Changes to a minibinder against a sulfur carrier protein

The target was a sulfur carrier protein, or possibly one domain of it. Its binding site was a largely hydrophobic patch of strands and adjoining loops, bordered by charged side chains.

Target sequence: MIQLIVNGEPQFVPSPDSGTDSGTTNDARLNIRQLLEHMGLQGKRIAVERNGEIVPRSQFDQPMLANGDKLEIVVAVGGG

Starting minibinder, 93 residues: SAFARFYPARISAAAQRRFLSLLESGLLRRALEKDEYAIFFQRFALRLLERRIRREKDPERRRYYEEQYERIMSGKITAEEMVELVRVLEAAQ

Structure prediction before any mutation:
Amino acid sequence: MIQLIVNGEPQFVPSPDSGTDSGTTNDARLNIRQLLEHMGLQGKRIAVERNGEIVPRSQFDQPMLANGDKLEIVVAVGGG
Amino acid sequence: SAFARFYPARISAAAQRRFLSLLESGLLRRALEKDEYAIFFQRFALRLLERRIRREKDPERRRYYEEQYERIMSGKITAEEMVELVRVLEAAQ
Repeated sequence: MIQLIVNGEPQFVPSPDSGTDSGTTNDARLNIRQLLEHMGLQGKRIAVERNGEIVPRSQFDQPMLANGDKLEIVVAVGGG
Repeated sequence: SAFARFYPARISAAAQRRFLSLLESGLLRRALEKDEYAIFFQRFALRLLERRIRREKDPERRRYYEEQYERIMSGKITAEEMVELVRVLEAAQ
């Protein structure tokens, strides 16, 4: 489990890690696609900013999220 | 709305600075070809409109801005129109 700050609110999210976690912080990090699935937002038109930087959609599968990361997640308006 | 359980997200100071820089340099329309930038810019435009509507004392001008807000929410605004709207809102500050 890791804790993120999403749209200003703490969120507690399952990590993809299993078994004994040694605290190796960079080896089994959650990615943005997994986070969006946890939140039920897969399939929606979404943009993500992490720690002040807009994350390109091509990086959603990179295992980059760490405890304390600050995310702004925006769903597009206007239907389309 | 599609995300009623989220309160409206704020635009970060970093994203706001980026959009203002792109507007000033004339590169904003090119940047908005990337969907993730277009989505955050849409949020920026909505926040500017919310602030202006709250402070606008002329009822006809306030109604104009409310109509632009509804155009964004319903998808009836082009990227070019939204850029010009933001330019006008920024110049009026």

All structures and binding outcomes here were computed, and none was measured at the bench. Each variant was made from the best design so far, the incumbent.

At the start, the binder's fourth helix laid Ile39 and Phe40 across target Ala47 and Val74. Binder Asp35 paired with target Arg45 and Arg57, while binder Gln42 and Met73 met the target's tail at Val77.

The p.Met73Val variant was predicted to bind more loosely than the incumbent. In the binder's fifth helix, methionine had rested against target Val77 and shared a backbone hydrogen bond with Gly78. Valine only grazed both, perhaps because its short, branched side chain lacked the reach and shifted the backbone.

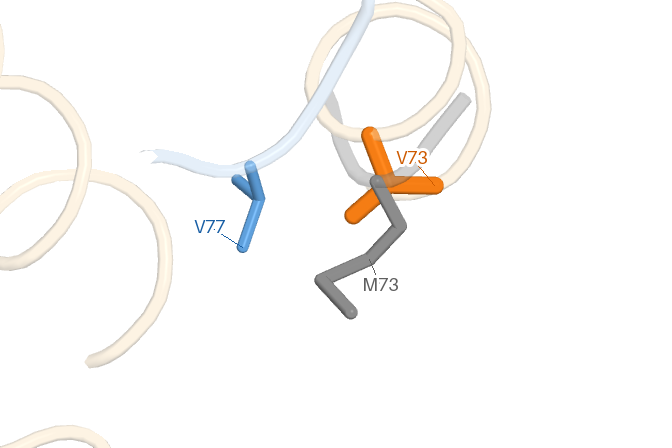
The p.Met73Val change beside target Val77, with the old side chain gray, the new one orange and the target blue. These views use one predicted model apiece and draw its polar contacts as dashes; the text goes by what most predictions agree on, which may be fewer bonds.

The combination of p.Glu36Val, p.Gln42Tyr and p.Met73Trp was classed as sharply reducing predicted affinity. Binder Glu36 and Gln42 had hydrogen-bonded to the target backbone at Arg57 and Val77, respectively. The variant could not be placed reliably, and no single change could be blamed.

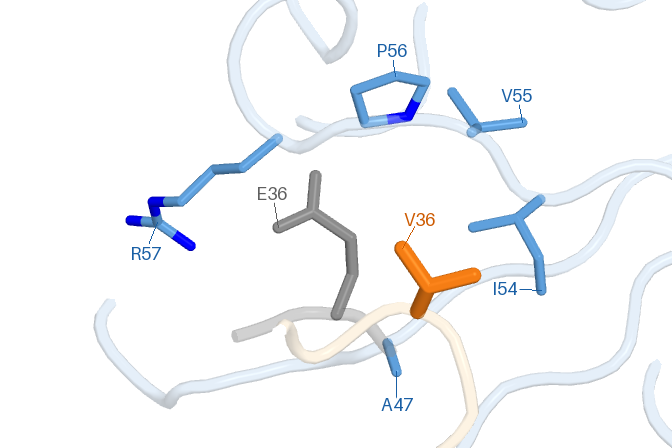
The p.Glu36Val change with target Ile54, Pro56 and Arg57.

On its own, p.Glu36Tyr was computed to destabilize binding. Tyrosine still lay against target Ile54 and Pro56 but lost the hydrogen bond to Arg57, and binder Arg18 lost its salt bridge to target Glu53. Packing alone apparently could not replace the carboxylate.

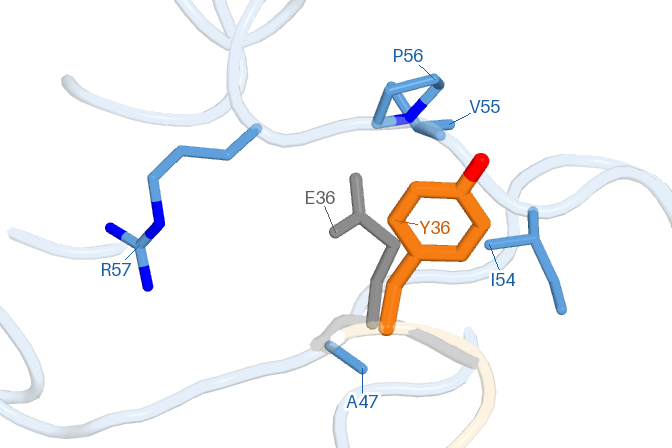
The p.Glu36Tyr change with target Ile54, Pro56 and Arg57.

The variant carrying p.Phe3Ala, p.Arg10Gly and p.Met73Lys showed poorer predicted binding. Binder positions 3 and 10 had hardly touched the target. Lysine, like valine before it, gave up methionine's hold on the tail, a plausible but unisolated cause. The bridge from binder Arg18 to target Glu53 also disappeared.

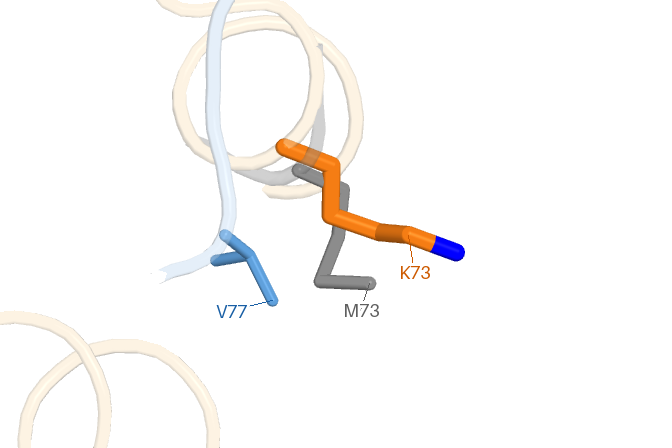
The p.Met73Lys change beside target Val77.

Against the incumbent, p.Ser12Arg with p.Glu36Thr and p.Phe40Lys lost heavily on modelled affinity. Binder Ser12 had hydrogen-bonded to target Glu49, and binder Phe40 had covered target Ala47, Val48, Glu49, Ile54 and Val74. No dependable complex emerged. Burying a lysine there was probably costly, though the other changes may have contributed.

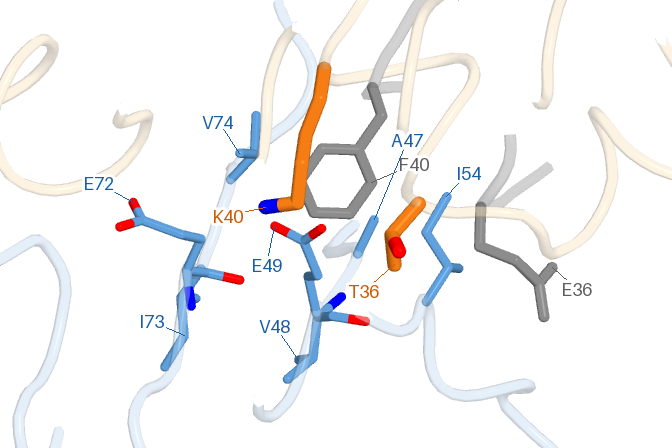
The p.Phe40Lys and p.Glu36Thr changes, overlaid on the earlier pose, with target Ala47, Ile54 and Val74.

Alone, p.Phe40Asp was predicted to bind far more loosely. The binder had no convincing position on the target, presumably because a small, charged side chain could neither cover the hydrophobic patch nor shed its water cheaply.

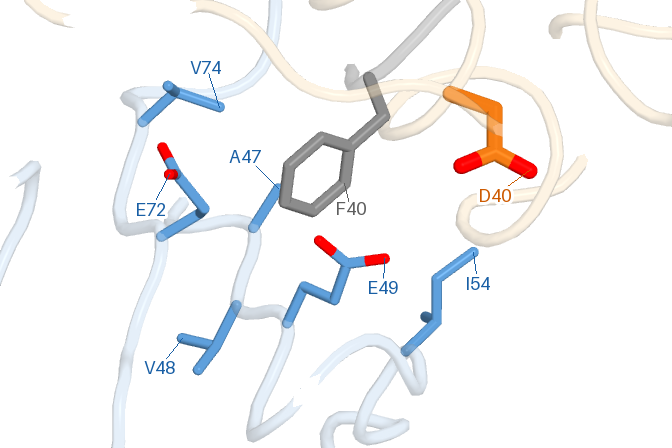
The p.Phe40Asp change with target Ala47, Glu49, Ile54 and Val74.

Together, p.Phe3Leu, p.Arg10Tyr and p.Ile39Met reduced computed affinity. The first two positions stayed peripheral. Methionine kept isoleucine's neighbours and added target Val75, but binder Gln42 lost its hydrogen bond to target Val77, and binder Asp35 its packing against target Arg45. The longer side chain may have unsettled the helix, although it was never tested alone.

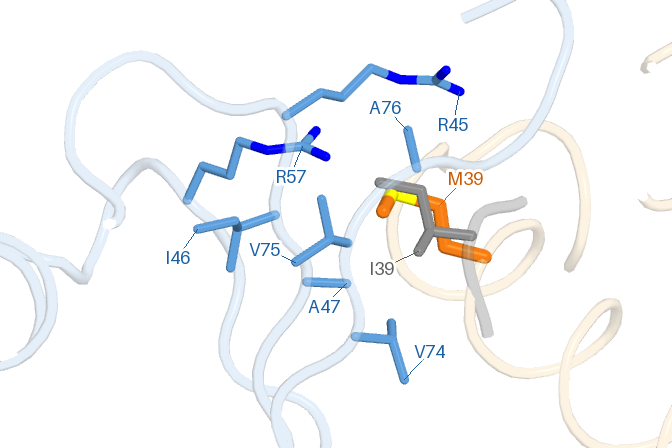
The p.Ile39Met change with target Ala47, Val74, Val75 and Ala76.

The set p.Ala9Tyr, p.Glu36Asn and p.Phe40Leu was strongly destabilizing for modelled binding. There was no trustworthy arrangement to inspect. Leucine may have been too small to replace the ring on the target's strands, but its companions prevented a firm conclusion.

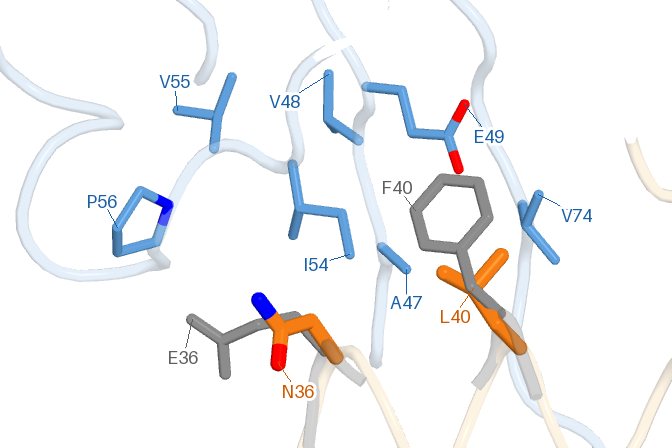
The p.Phe40Leu and p.Glu36Asn changes with target Ala47, Ile54, Pro56 and Val74.

The variant carrying p.Ala9Ile, p.Asp35Glu and p.Lys76Glu showed much better predicted binding and became the incumbent. In the binder's loops, neither Ile9 nor Glu76 made a lasting target contact, while Glu35 kept only the salt bridge to target Arg45. Elsewhere, binder Arg10 now lay against target Asn7 and hydrogen-bonded to its backbone, and binder Ser12 reached target Glu72. Binder Arg18 left target Glu53, and binder Ile39 left target Arg45. This suggested that the interface had resettled, though the gain could not be assigned to any one change.

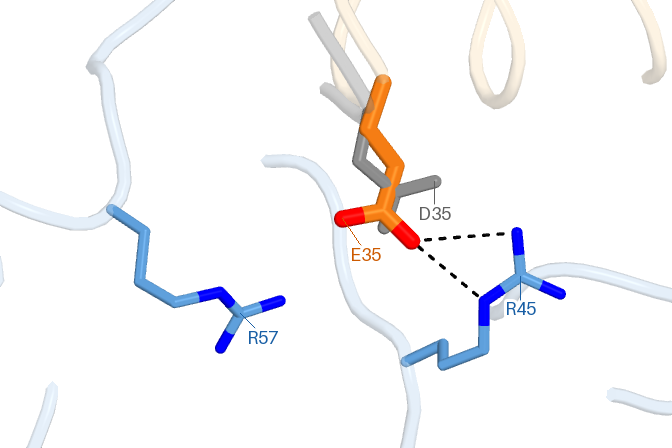
The p.Asp35Glu change with target Arg45 and Arg57.

Against this new incumbent, p.Arg18Asn lost badly on predicted affinity. From the binder's second helix, arginine had by now been pairing with target Glu49, hydrogen-bonding to the Gly52 backbone and leaning on Ile54. Asparagine, shorter and uncharged, kept none of this, and binder Ser12 slipped off target Glu72. Reach and positive charge both seemed useful here.

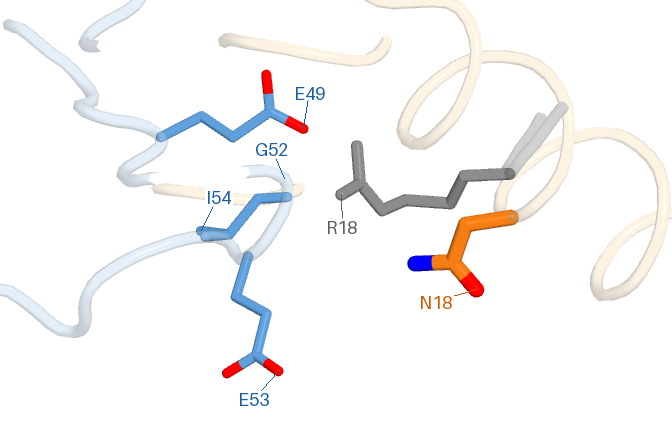
The p.Arg18Asn change with target Glu49, Gly52, Glu53 and Ile54.

The p.Ile39Ala variant was expected to bind much more loosely. Isoleucine had fitted against target Ala47, Val74 and Ala76, which alanine scarcely reached. Binder Glu36 picked up target Ala47, but binder Gln42 lost its hydrogen bond to target Val77. The methyl group probably left hydrophobic space unfilled.

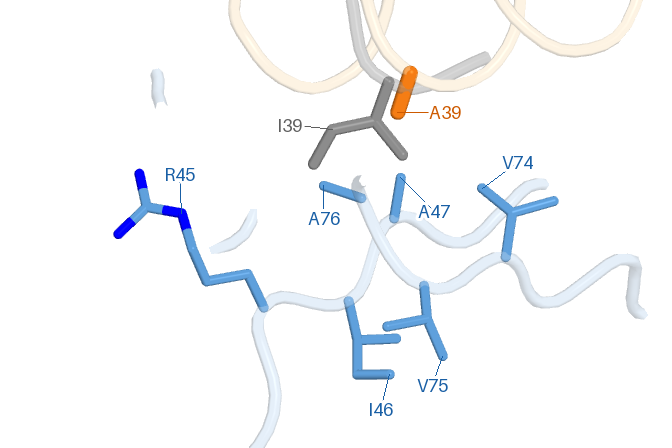
The p.Ile39Ala change with target Ala47, Val74 and Ala76.

The p.Ala15Ser change enhanced computed affinity and was carried forward into the incumbent. At this position in the second helix, alanine and serine alike only brushed target Glu49. A hydroxyl might suit that polar neighbour, but the contacts did not explain the gain.

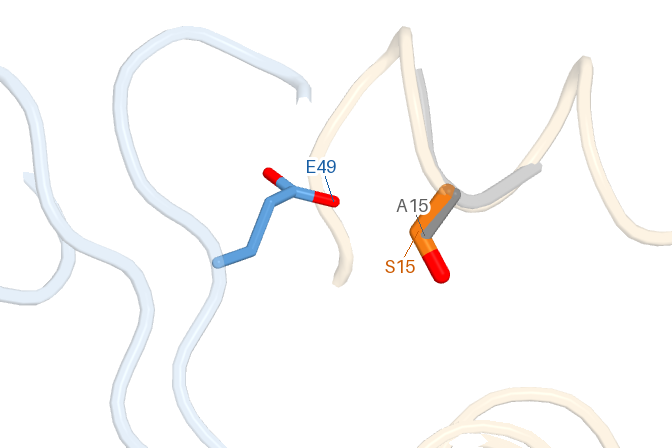
The p.Ala15Ser change beside target Glu49.

The p.Ser21Ala change was about neutral for predicted binding and was not kept. Further along the same helix, neither residue made steady contact with the target, so the hydroxyl presumably had little to offer the interface.

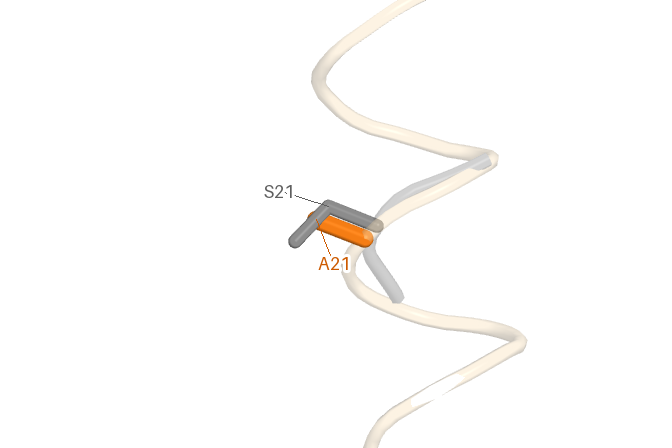
The p.Ser21Ala change, with no target residue near enough to draw.

The variant combining p.Ala14Glu, p.Glu35Asp and p.Phe40Ala showed far poorer modelled binding. In the incumbent, binder Ala14 had sat against target Gly52, and binder Glu35 had bridged both Arg45 and Arg57 of the target. The variant's placement was uncertain. Loss of the aromatic ring was a likely cause, so the result said little about aspartate at position 35.

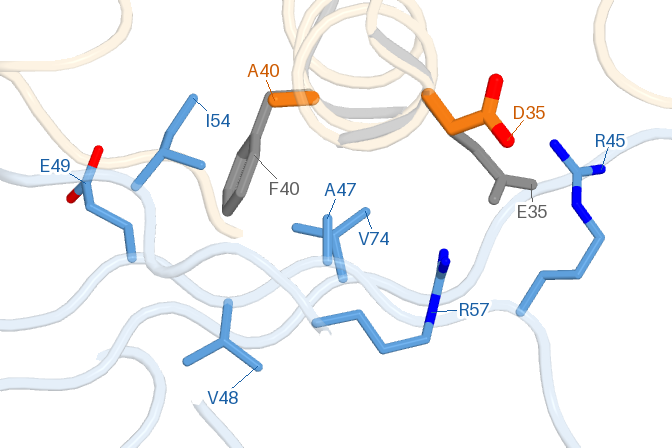
The p.Phe40Ala and p.Glu35Asp changes, overlaid on the earlier pose, with target Arg45, Ala47, Arg57 and Val74.

Against the incumbent, p.Ile39Trp lost by a wide margin on computed affinity. Tryptophan kept target Ala47 and Ala76 and reached Arg45 and Ile46, but gave up Val74. Taken with the alanine result, this suggested a space that needed filling but could not comfortably take a bulky ring.

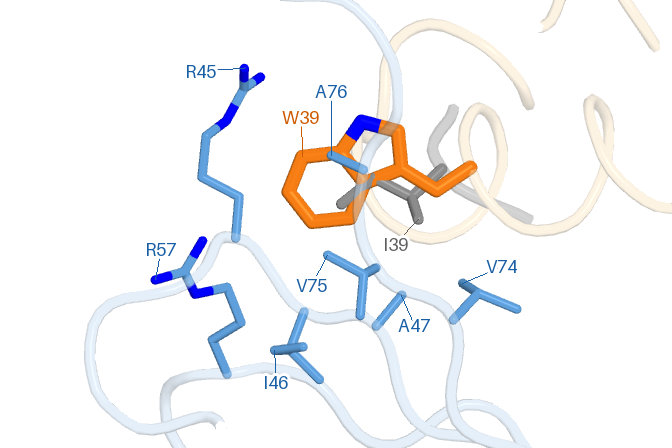
The p.Ile39Trp change with target Arg45, Ile46, Ala47, Val74 and Ala76.

With p.Ser12Phe, p.Phe40Arg and p.Ile72Phe, binding was predicted to be far looser. The changes removed the hydroxyl that had bonded to target Glu49, put a charge in place of the central ring, and enlarged a binder residue that had skimmed the target's tail. No reliable complex was available to help separate these effects.

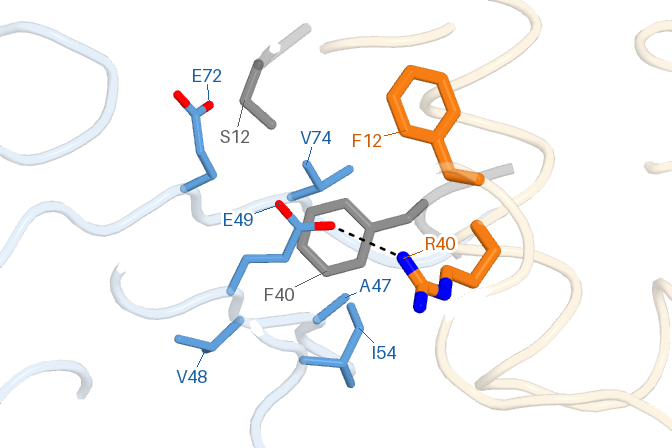
The p.Phe40Arg and p.Ser12Phe changes with target Glu49, Ile54, Glu72 and Val74.

The combination of p.Arg10Ala, p.Glu35Ala and p.Tyr37His greatly reduced expected affinity. Binder Arg10 had by then been salt-bridged to target Glu72, binder Glu35 to the two target arginines, and binder Tyr37 had rested on target Ile54. Removing charge pairs on both sides of the patch may have been too much, but the variant's geometry was too doubtful to tell.

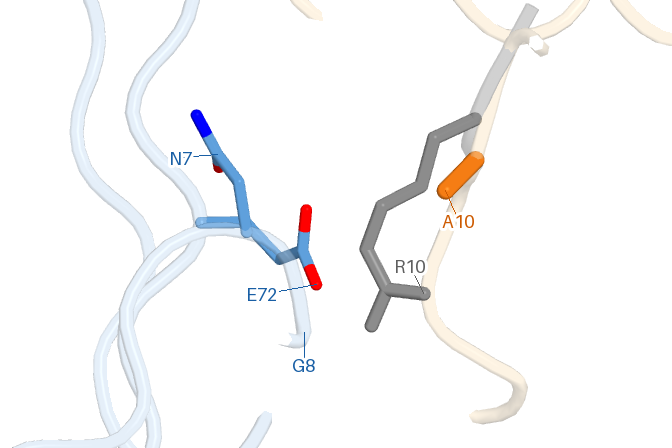
The p.Arg10Ala change with target Asn7, Gly8 and Glu72.

By itself, p.Arg10Thr was computed to destabilize binding. Threonine lost arginine's contacts with target Asn7 and Glu72 and made no lasting ones of its own. This binder loop seemed to need a long, positive side chain to span the gap.

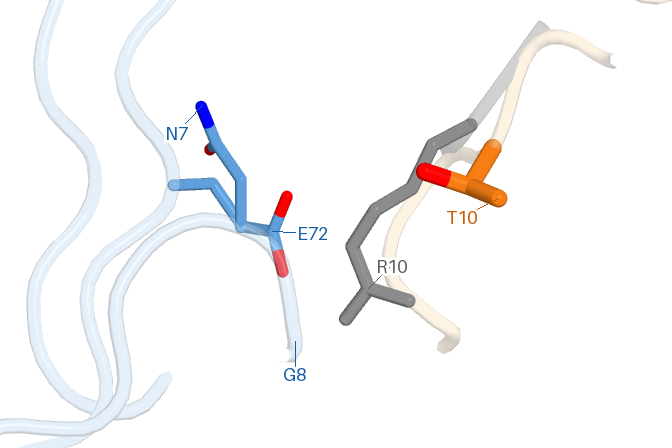
The p.Arg10Thr change with target Asn7, Gly8 and Glu72.

The best design overall carried p.Ala9Ile, p.Ala15Ser, p.Asp35Glu and p.Lys76Glu. Its interface was confidently modelled, and it was predicted to bind far better than the starting design.

Final sequence: SAFARFYPIRISAASQRRFLSLLESGLLRRALEKEEYAIFFQRFALRLLERRIRREKDPERRRYYEEQYERIMSGEITAEEMVELVRVLEAAQ

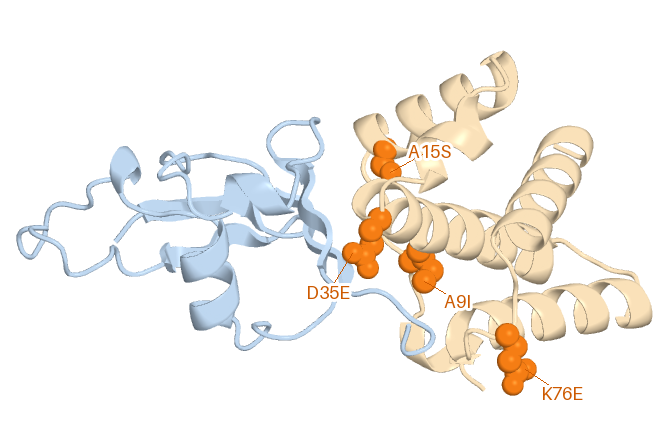
The final complex, with the target pale blue, the binder pale orange and the changed side chains as orange spheres.

For this target, the predictions favored a closely fitted hydrophobic centre, with binder Phe40 over target Ala47, Ile54 and Val74, and the medium-sized, branched Ile39 beside it. Around that centre they favored complementary polar groups: binder Arg10 and Arg18 facing target Glu72 and Glu49, an acid at binder position 35 facing target Arg45 and Arg57, and binder Glu36 bonding to the target backbone. Binder Met73 suited the target's tail, and serine was preferred to alanine at binder position 15 for reasons that remained unclear. They argued against charge at binder position 40, a much smaller or larger residue at 39, shorter neutral replacements for either arginine, and giving up the backbone hydrogen bonds made from positions 36 and 73.